# Fitting a minibinder to a Bacillota glycosyl transferase

This site on a Bacillota glycosyl transferase posed a mixed chemical problem: acidic and basic side chains lay among aromatic and aliphatic ones, so a binder had to cover greasy surface without stranding charges. All structures and binding effects here are a model's estimates, not measurements.

Target sequence: MLNKNINIKVILLQLKMFYRTQRDLATAINKTVDAYWNDEIEEKQLVKTIRALHKNNPNKLLKEEKFTTVIQQHCGKRRLEVVKRILDINW

Starting 93-residue binder: MRSREEREREKEEARRRIAELLEARPSLFEEAGGRREISEELLEEMIRELREFFRGHPREFEIAKRRLERARFNPAFFELFLVFWYIQIDLVD

Predicted structure:
């Protein structure tokens, strides 16, 4: 359990799949995207985690097929450009 | 030595190139033996473009190159690579 796969698992274990608020969901998204930017995870894990966060937190990411104001304010345009392409959202 | 004006033109050229690639992506991935992939010729051309854009920034070049290589066989990863490159334009001098 003490190798590169452990670092990936530790990052994933720090992320719950369910969050009570849009702000907490936004923080989890930011951790995931930033891990990708920092070359700590690759595309397969990024896509899987973003999809899981959306699936397990219905009605927190999108309102009327657009990112909510809270998500936009906390994630920012650059991170949401990544998220929209993973989730195929016309934002 | 490149002027600030010349670097700004290079950045704008990269933005146009990325937009063109995003628009063209369905045609960039040719069917070969039941698999879609970017041709070796286009891959090599893009690596040369990345080397020039990221000259002076060897870490960012290596990250971009590896992401492009992984994207050769995956249109969704290619989109993520183009987003990465676009964001780097604002971050690298």
């Amino acid at each position: 359990m003490l190798n590169k796969n452990i670092n990936i698992k530790v990052i994933l274990l720090q992320l719950k799949m369910f969050y009570r608020t849009q702000r907490d969901l936004a923080t989890a998204i930011n951790k995931t995207v930033d891990a990708y930017w920092n070359d700590e995870i690759e595309e397969k894990q990024l896509v899987k985690t973003i999809r899981a966060l959306h699936k397990n937190n219905p009605n927190k990411l999108l309102k009327e097929e657009k990112f909510t104001t809270v998500i936009q304010q906390h994630c920012g345009k650059r991170r949401l450009e990544v998220v929209k392409r993973i989730l195929d959202i016309n934002w | 030595m490149r002027s600030r004006e010349e670097r700004e033109r290079e950045k704008e050229e990269a933005r146009r190139r990325i937009a063109e690639l995003l628009e063209a992506r369905p045609s960039l991935f040719e069917e070969a033996g039941g698999r879609r992939e970017i041709s070796e010729e286009l891959l090599e051309e893009m690596i040369r473009e990345l080397r020039e854009f990221f000259r002076g920034h060897p870490r960012e070049f290596e990250i971009a190159k590896r992401r492009l290589e992984r994207a050769r066989f995956n249109p969704a990863f290619f989109e993520l690579f183009l987003v990465f490159w676009y964001i780097q334009i604002d971050l690298v001098d």

The binder's helix 3 faced target Tyr36, Asp39, Glu42 and Glu43, while helix 4 reached from Glu43 across to Arg78 and Arg85. Each step was compared with the parent, the best design so far. Swaps always refer to binder residues.

## Step 1

Gln88→Glu with Leu91→Tyr gave a predicted gain. Neither original helix 4 residue had held a steady contact. Tyr91 now rested against target Arg78, while Glu88 only grazed target Trp37. Binder Arg67 also gained a hydrogen bond to the Trp37 backbone, and binder Arg25 no longer sat near the like-charged target Arg85. Aromatic rings pair well with arginine, though neither swap was isolated. Both were carried forward.

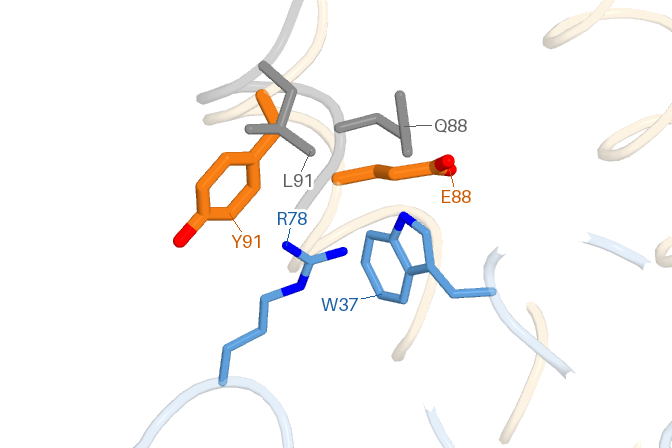
Leu91→Tyr and Gln88→Glu near target Trp37 and Arg78, with old side chains gray, new ones orange and target residues blue. Each close-up shows one of several predicted models, with close polar atoms joined by dashes; a bond that most other predictions lack is treated as absent in the text.

## Step 2

Arg66→Lys, Glu79→Phe and Phe84→Trp together were predicted to be very damaging. Arg66 had formed a salt bridge with target Asp39, Glu79 another with Arg85, and Phe84 had nestled against Tyr36, Trp37 and Val82. The variant could not be placed reliably, leaving lost charge pairing and extra bulk as possible causes. The parent stayed.

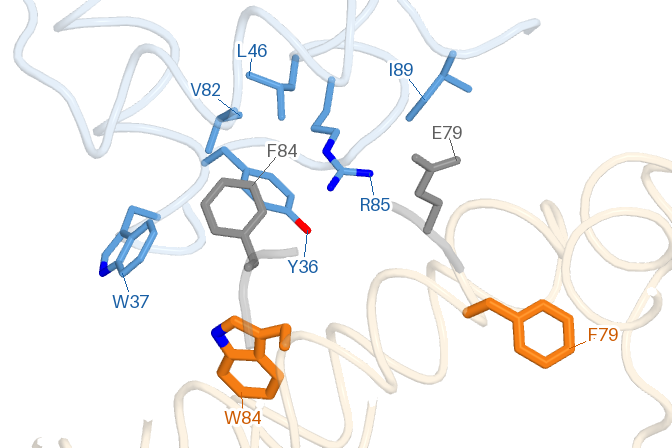
Phe84→Trp and Glu79→Phe overlaid on the parent's pose, near target Tyr36, Trp37, Val82 and Arg85.

## Step 3

Ala76→Asn alone was expected to hurt badly. The helix 4 alanine had touched target Trp91, and the variant had no dependable pose. An amide may have fitted poorly there in this parent, which was retained.

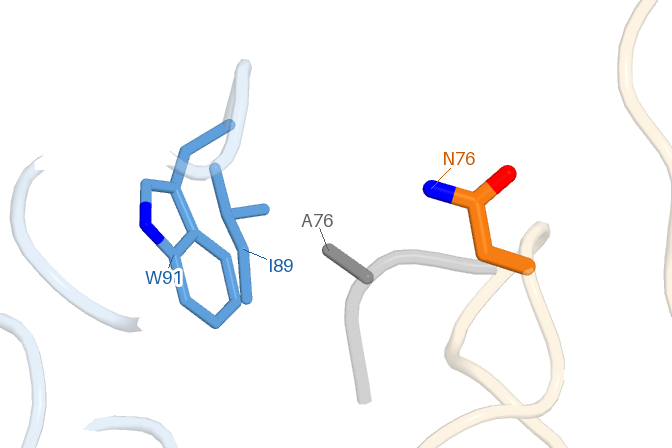
Ala76→Asn overlaid on the parent's pose, beside target Ile89 and Trp91.

## Step 4

With Ala76→Trp and Glu88→Val, predicted binding was sharply reduced. Position 76 traded target Trp91 for Arg85 and Ile86, valine brushed Trp37 as glutamate had, and binder Arg67 lost its bond to the Trp37 backbone. The bulky indole may have shifted the fit. Both swaps were dropped.

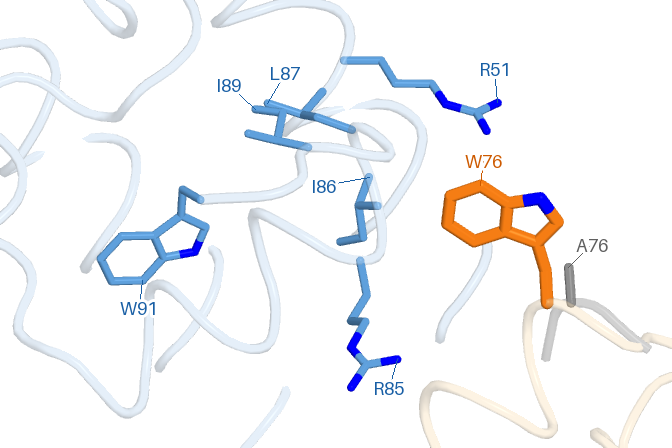
Ala76→Trp among target Arg85, Ile86, Ile89 and Trp91.

## Step 5

Arg67→Phe, Leu80→Phe and Phe84→Tyr brought a large predicted loss. Arg67 had hydrogen-bonded to target Tyr36 and the Trp37 backbone, which phenylalanine's side chain cannot do. Leu80 had leaned on target Glu43, and both it and Phe84 grew larger. No trustworthy pose emerged to apportion blame, and the parent stood.

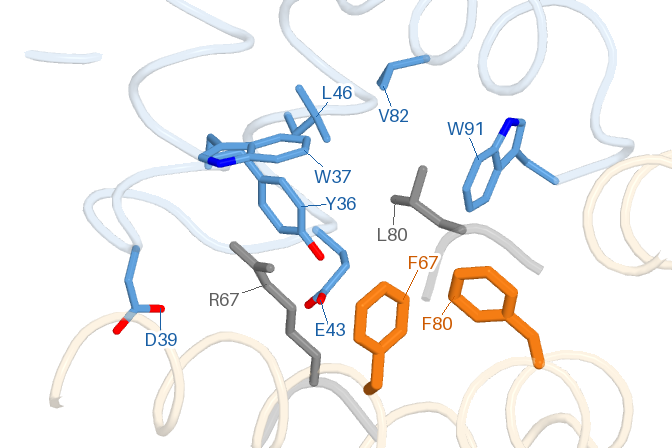
Leu80→Phe and Arg67→Phe overlaid on the parent's pose, near target Tyr36, Trp37, Glu43 and Trp91.

## Step 6

Arg67→Met with Glu88→Asp was predicted to be strongly deleterious, and was discarded. The binding mode became uncertain. Glu88 had made only glancing contact, so the likelier cause was methionine's inability to donate Arg67's hydrogen bonds.

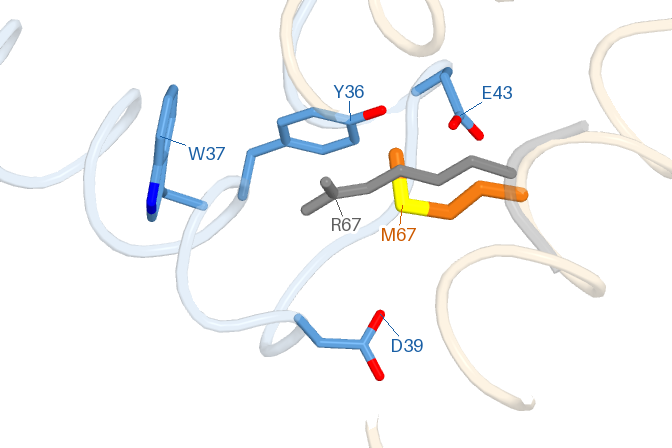
Arg67→Met overlaid on the parent's pose, near target Tyr36, Trp37 and Asp39.

## Step 7

Arg70→Pro and Leu80→Tyr were expected to hurt severely. Proline removed salt bridges to target Glu42 and Glu43 and could have distorted helix 3, while tyrosine added bulk beside Glu43. Either might explain the lack of a credible pose. Neither was kept.

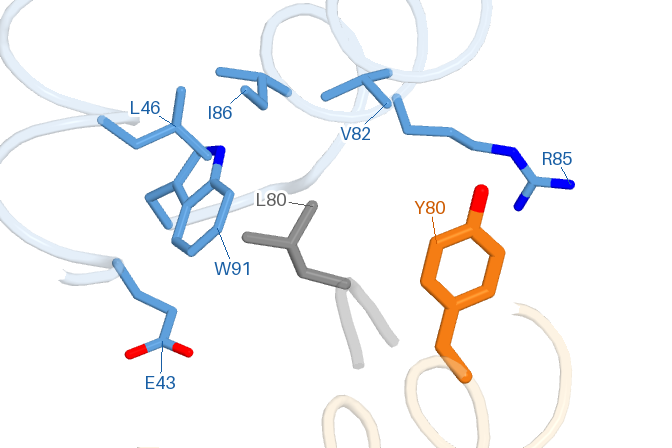
Leu80→Tyr overlaid on the parent's pose, near target Glu43, Ile86 and Trp91.

## Step 8

Predicted binding fell steeply with Arg66→His, Ile87→Asp and Tyr91→Val. The swaps weakened the positive charge facing target Asp39, put a carboxylate where isoleucine had covered Trp37 and Arg78, and removed the ring against Arg78. Docking was too uncertain to separate these effects, and the parent remained.

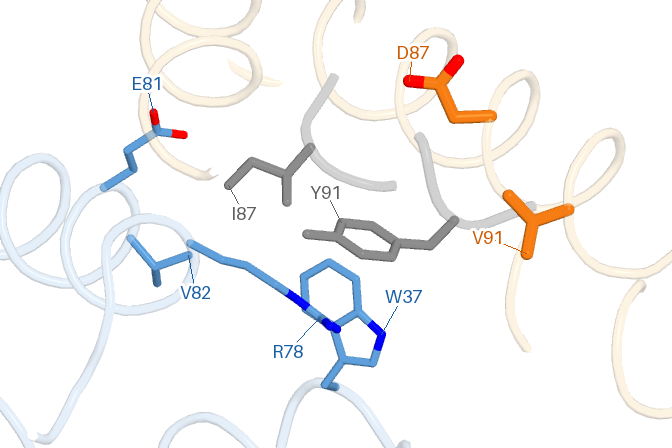
Ile87→Asp and Tyr91→Val overlaid on the parent's pose, near target Trp37, Arg78, Glu81 and Val82.

## Step 9

Ala76→Ser was predicted to be highly damaging, and was rejected. It added just a hydroxyl beside target Trp91, yet left no reliable pose. Serine favors helices less than alanine does, but the contacts did not explain so large an effect.

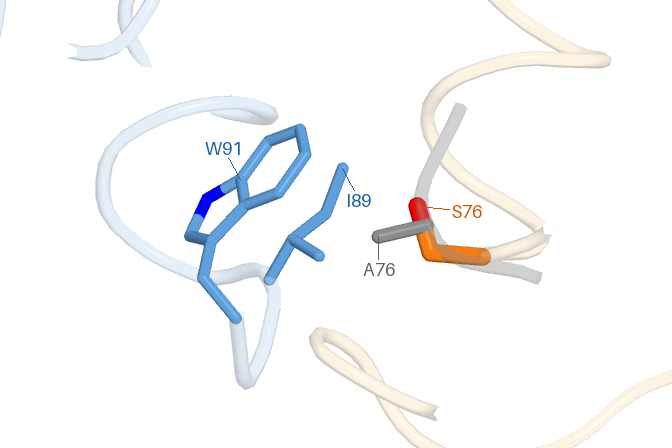
Ala76→Ser overlaid on the parent's pose, beside target Ile89 and Trp91.

## Step 10

Arg70→Gln on its own produced a large predicted loss, so arginine stayed. Glutamine can hydrogen-bond but cannot replace the salt bridges to target Glu42 and Glu43. The loss of a well-defined pose suggested that this acidic pair needed a positive partner.

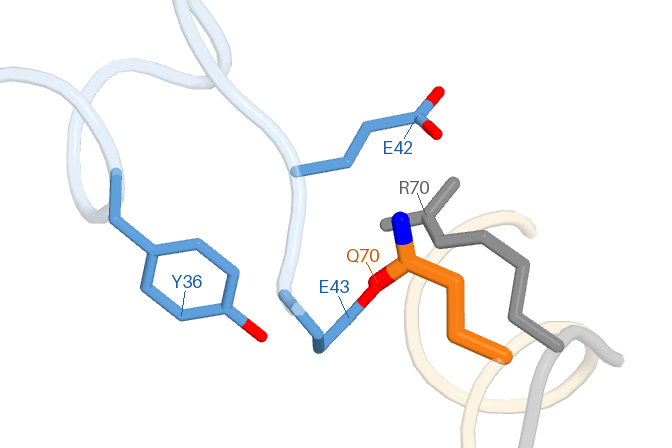
Arg70→Gln overlaid on the parent's pose, facing target Glu42 and Glu43.

## Step 11

Phe84→Tyr alone was expected to hurt greatly, and was set aside. The model could not settle on a complex, perhaps because the hydroxyl was crowded or poorly solvated among target Tyr36, Trp37 and Val82. This swap could have sufficed for the loss in step 5.

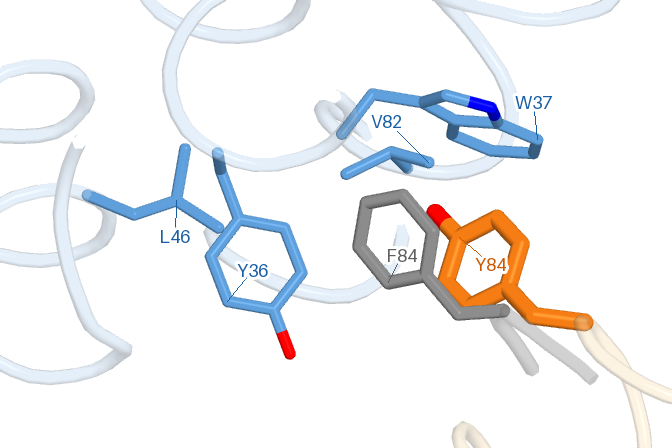
Phe84→Tyr overlaid on the parent's pose, among target Tyr36, Trp37, Leu46 and Val82.

## Step 12

Phe77→Leu was predicted to be beneficial. Leucine, on helix 4, kept the contacts with target Glu43 and Trp91 but released Lys44. Binder Leu80 gained Trp91, Ile87 moved from target Trp37 to Glu81 and Val82, and Arg67 gave up its Trp37 backbone bond. The smaller side chain seemingly let the helix reseat. This became the parent.

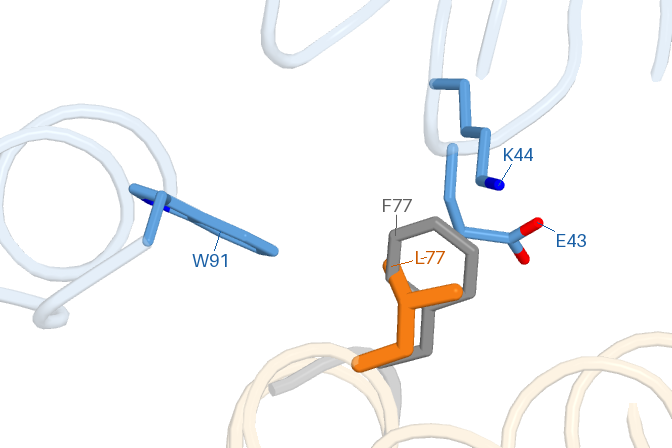
Phe77→Leu beside target Glu43, Lys44 and Trp91.

## Step 13

Arg36→Lys, Glu49→Gln and Ala76→Asn gave a heavy predicted loss, with no convincing pose. Binder Arg36, in a loop, and Glu49, on helix 2, had lacked steady target contacts. Suspicion therefore fell on the swap beside target Trp91, as in step 3. None was kept.

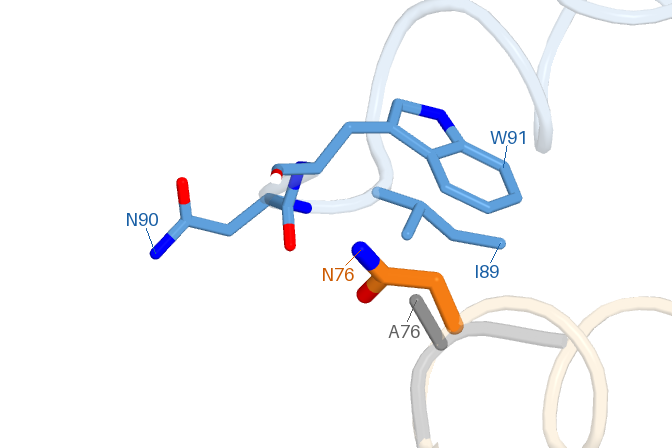
Ala76→Asn overlaid on the parent's pose, near target Ile89, Asn90 and Trp91.

## Step 14

Leu22→Ile, Arg70→His and Leu80→Phe were predicted to be very deleterious, leaving the parent in place. Leu22, on helix 1, had only skimmed target Arg85. The unresolved pose more plausibly reflected mostly neutral histidine facing Glu42 and Glu43, or a ring crowding Ile89 and Trp91.

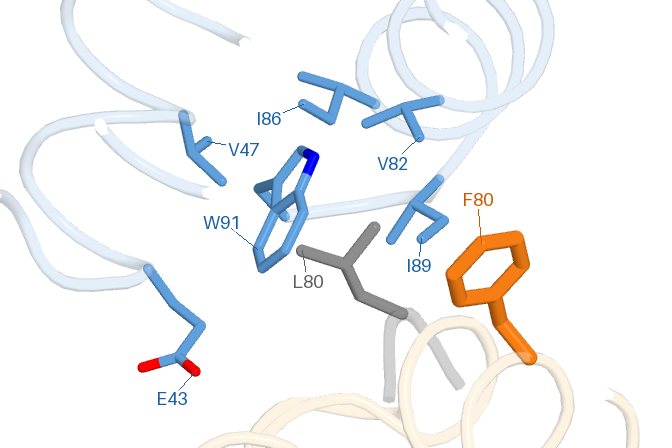
Leu80→Phe overlaid on the parent's pose, near target Ile86, Ile89 and Trp91.

## Step 15

Val83→Arg greatly reduced predicted binding and was not adopted. The helix 4 valine had lain against target Arg85, and the variant had no secure placement. Repulsion between the arginines may have gone uncompensated in this parent.

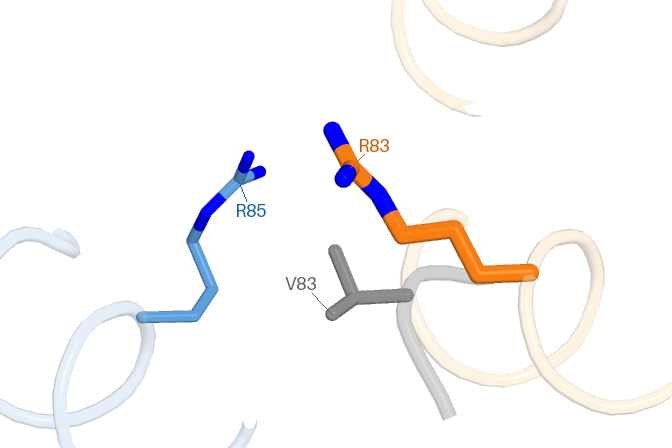
Val83→Arg overlaid on the parent's pose, beside target Arg85.

## Step 16

Ala76→Trp, Leu80→Glu and Glu88→Phe were expected to hurt considerably. They added bulk by target Trp91, placed a charge against Ile89 and Trp91, and removed the salt bridge that Glu88 made with Arg78 in this parent. No clear pose resulted, and all were dropped.

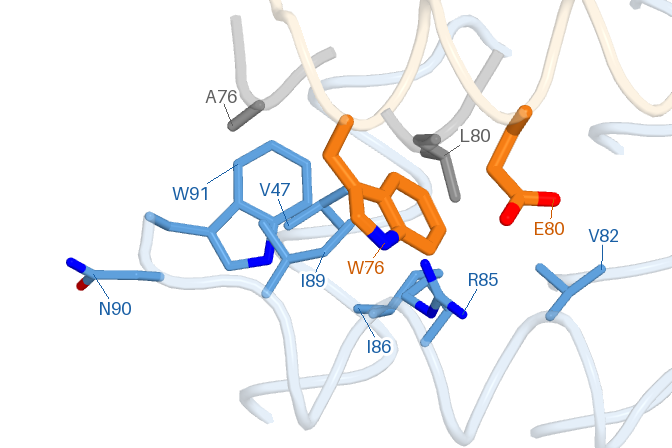
Leu80→Glu and Ala76→Trp overlaid on the parent's pose, near target Ile86, Ile89 and Trp91.

## Step 17

Ala76→Asn, Val83→Arg and Phe84→Leu together gave a large predicted gain and were kept. Asn76 retained target Trp91, added Ile89 and hydrogen-bonded to the Asn90 backbone. Arg83 lay against Arg85 despite their like charges, and Leu84 preserved the contacts with Tyr36 and Val82. Binder Arg67 gained a salt bridge to Asp39 and Leu77 reached Lys44, while Glu79 lost its bridge to Arg85.

Asn76 and Arg83 had each brought predicted losses alone. The smaller Leu84 may have allowed a seating that accommodated them, but it was never tested separately, so the credit belonged to the combination.

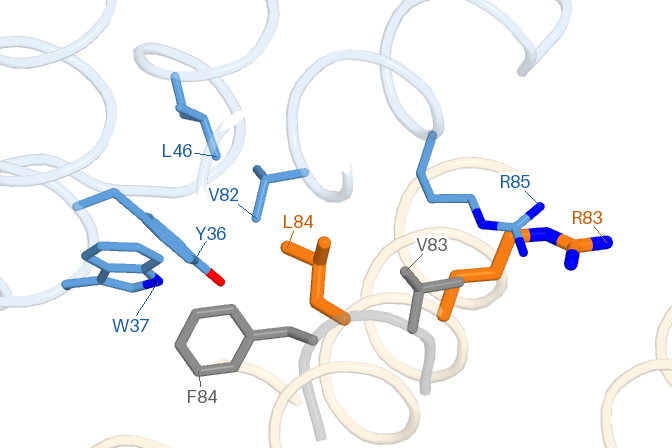
Phe84→Leu and Val83→Arg near target Tyr36, Val82 and Arg85.

## The final design and the target's preferences

Step 17 gave the best design overall, with a confidently modelled interface and predicted binding far better than the start. It carried Asn76, Leu77, Arg83, Leu84, Glu88 and Tyr91.

Final sequence: MRSREEREREKEEARRRIAELLEARPSLFEEAGGRREISEELLEEMIRELREFFRGHPREFEIAKRRLERARFNPNLFELFLRLWYIEIDYVD

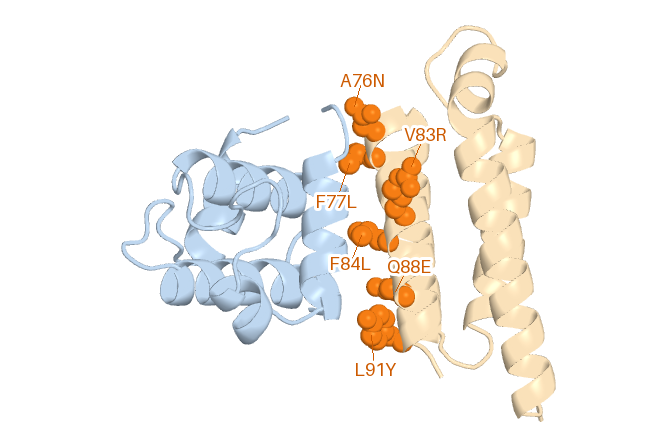
The final complex, with the target pale blue, the binder pale orange and side chains that differ from the start as orange spheres.

The predictions favored arginines on helix 3: Arg66 and Arg67 facing target Asp39, Arg67 also bonding to Tyr36, and Arg70 bridging Glu42 and Glu43. The evidence was cleanest for Arg70.

On helix 4, they favored moderately sized aliphatic side chains: Leu77 and Leu80 around target Trp91, Leu84 against Tyr36 and Val82, and Ile87 against Glu81 and Val82. Binder Tyr91 covered target Arg78 and hydrogen-bonded to Glu81. Asn76 and Arg83 were favored only together with Leu84.

The predictions argued against removing the helix 3 charges, putting tryptophan or serine at 76, or enlarging 84. Rings at 80 and acids at 80 or 87 also looked unfavorable, though these appeared only alongside other swaps.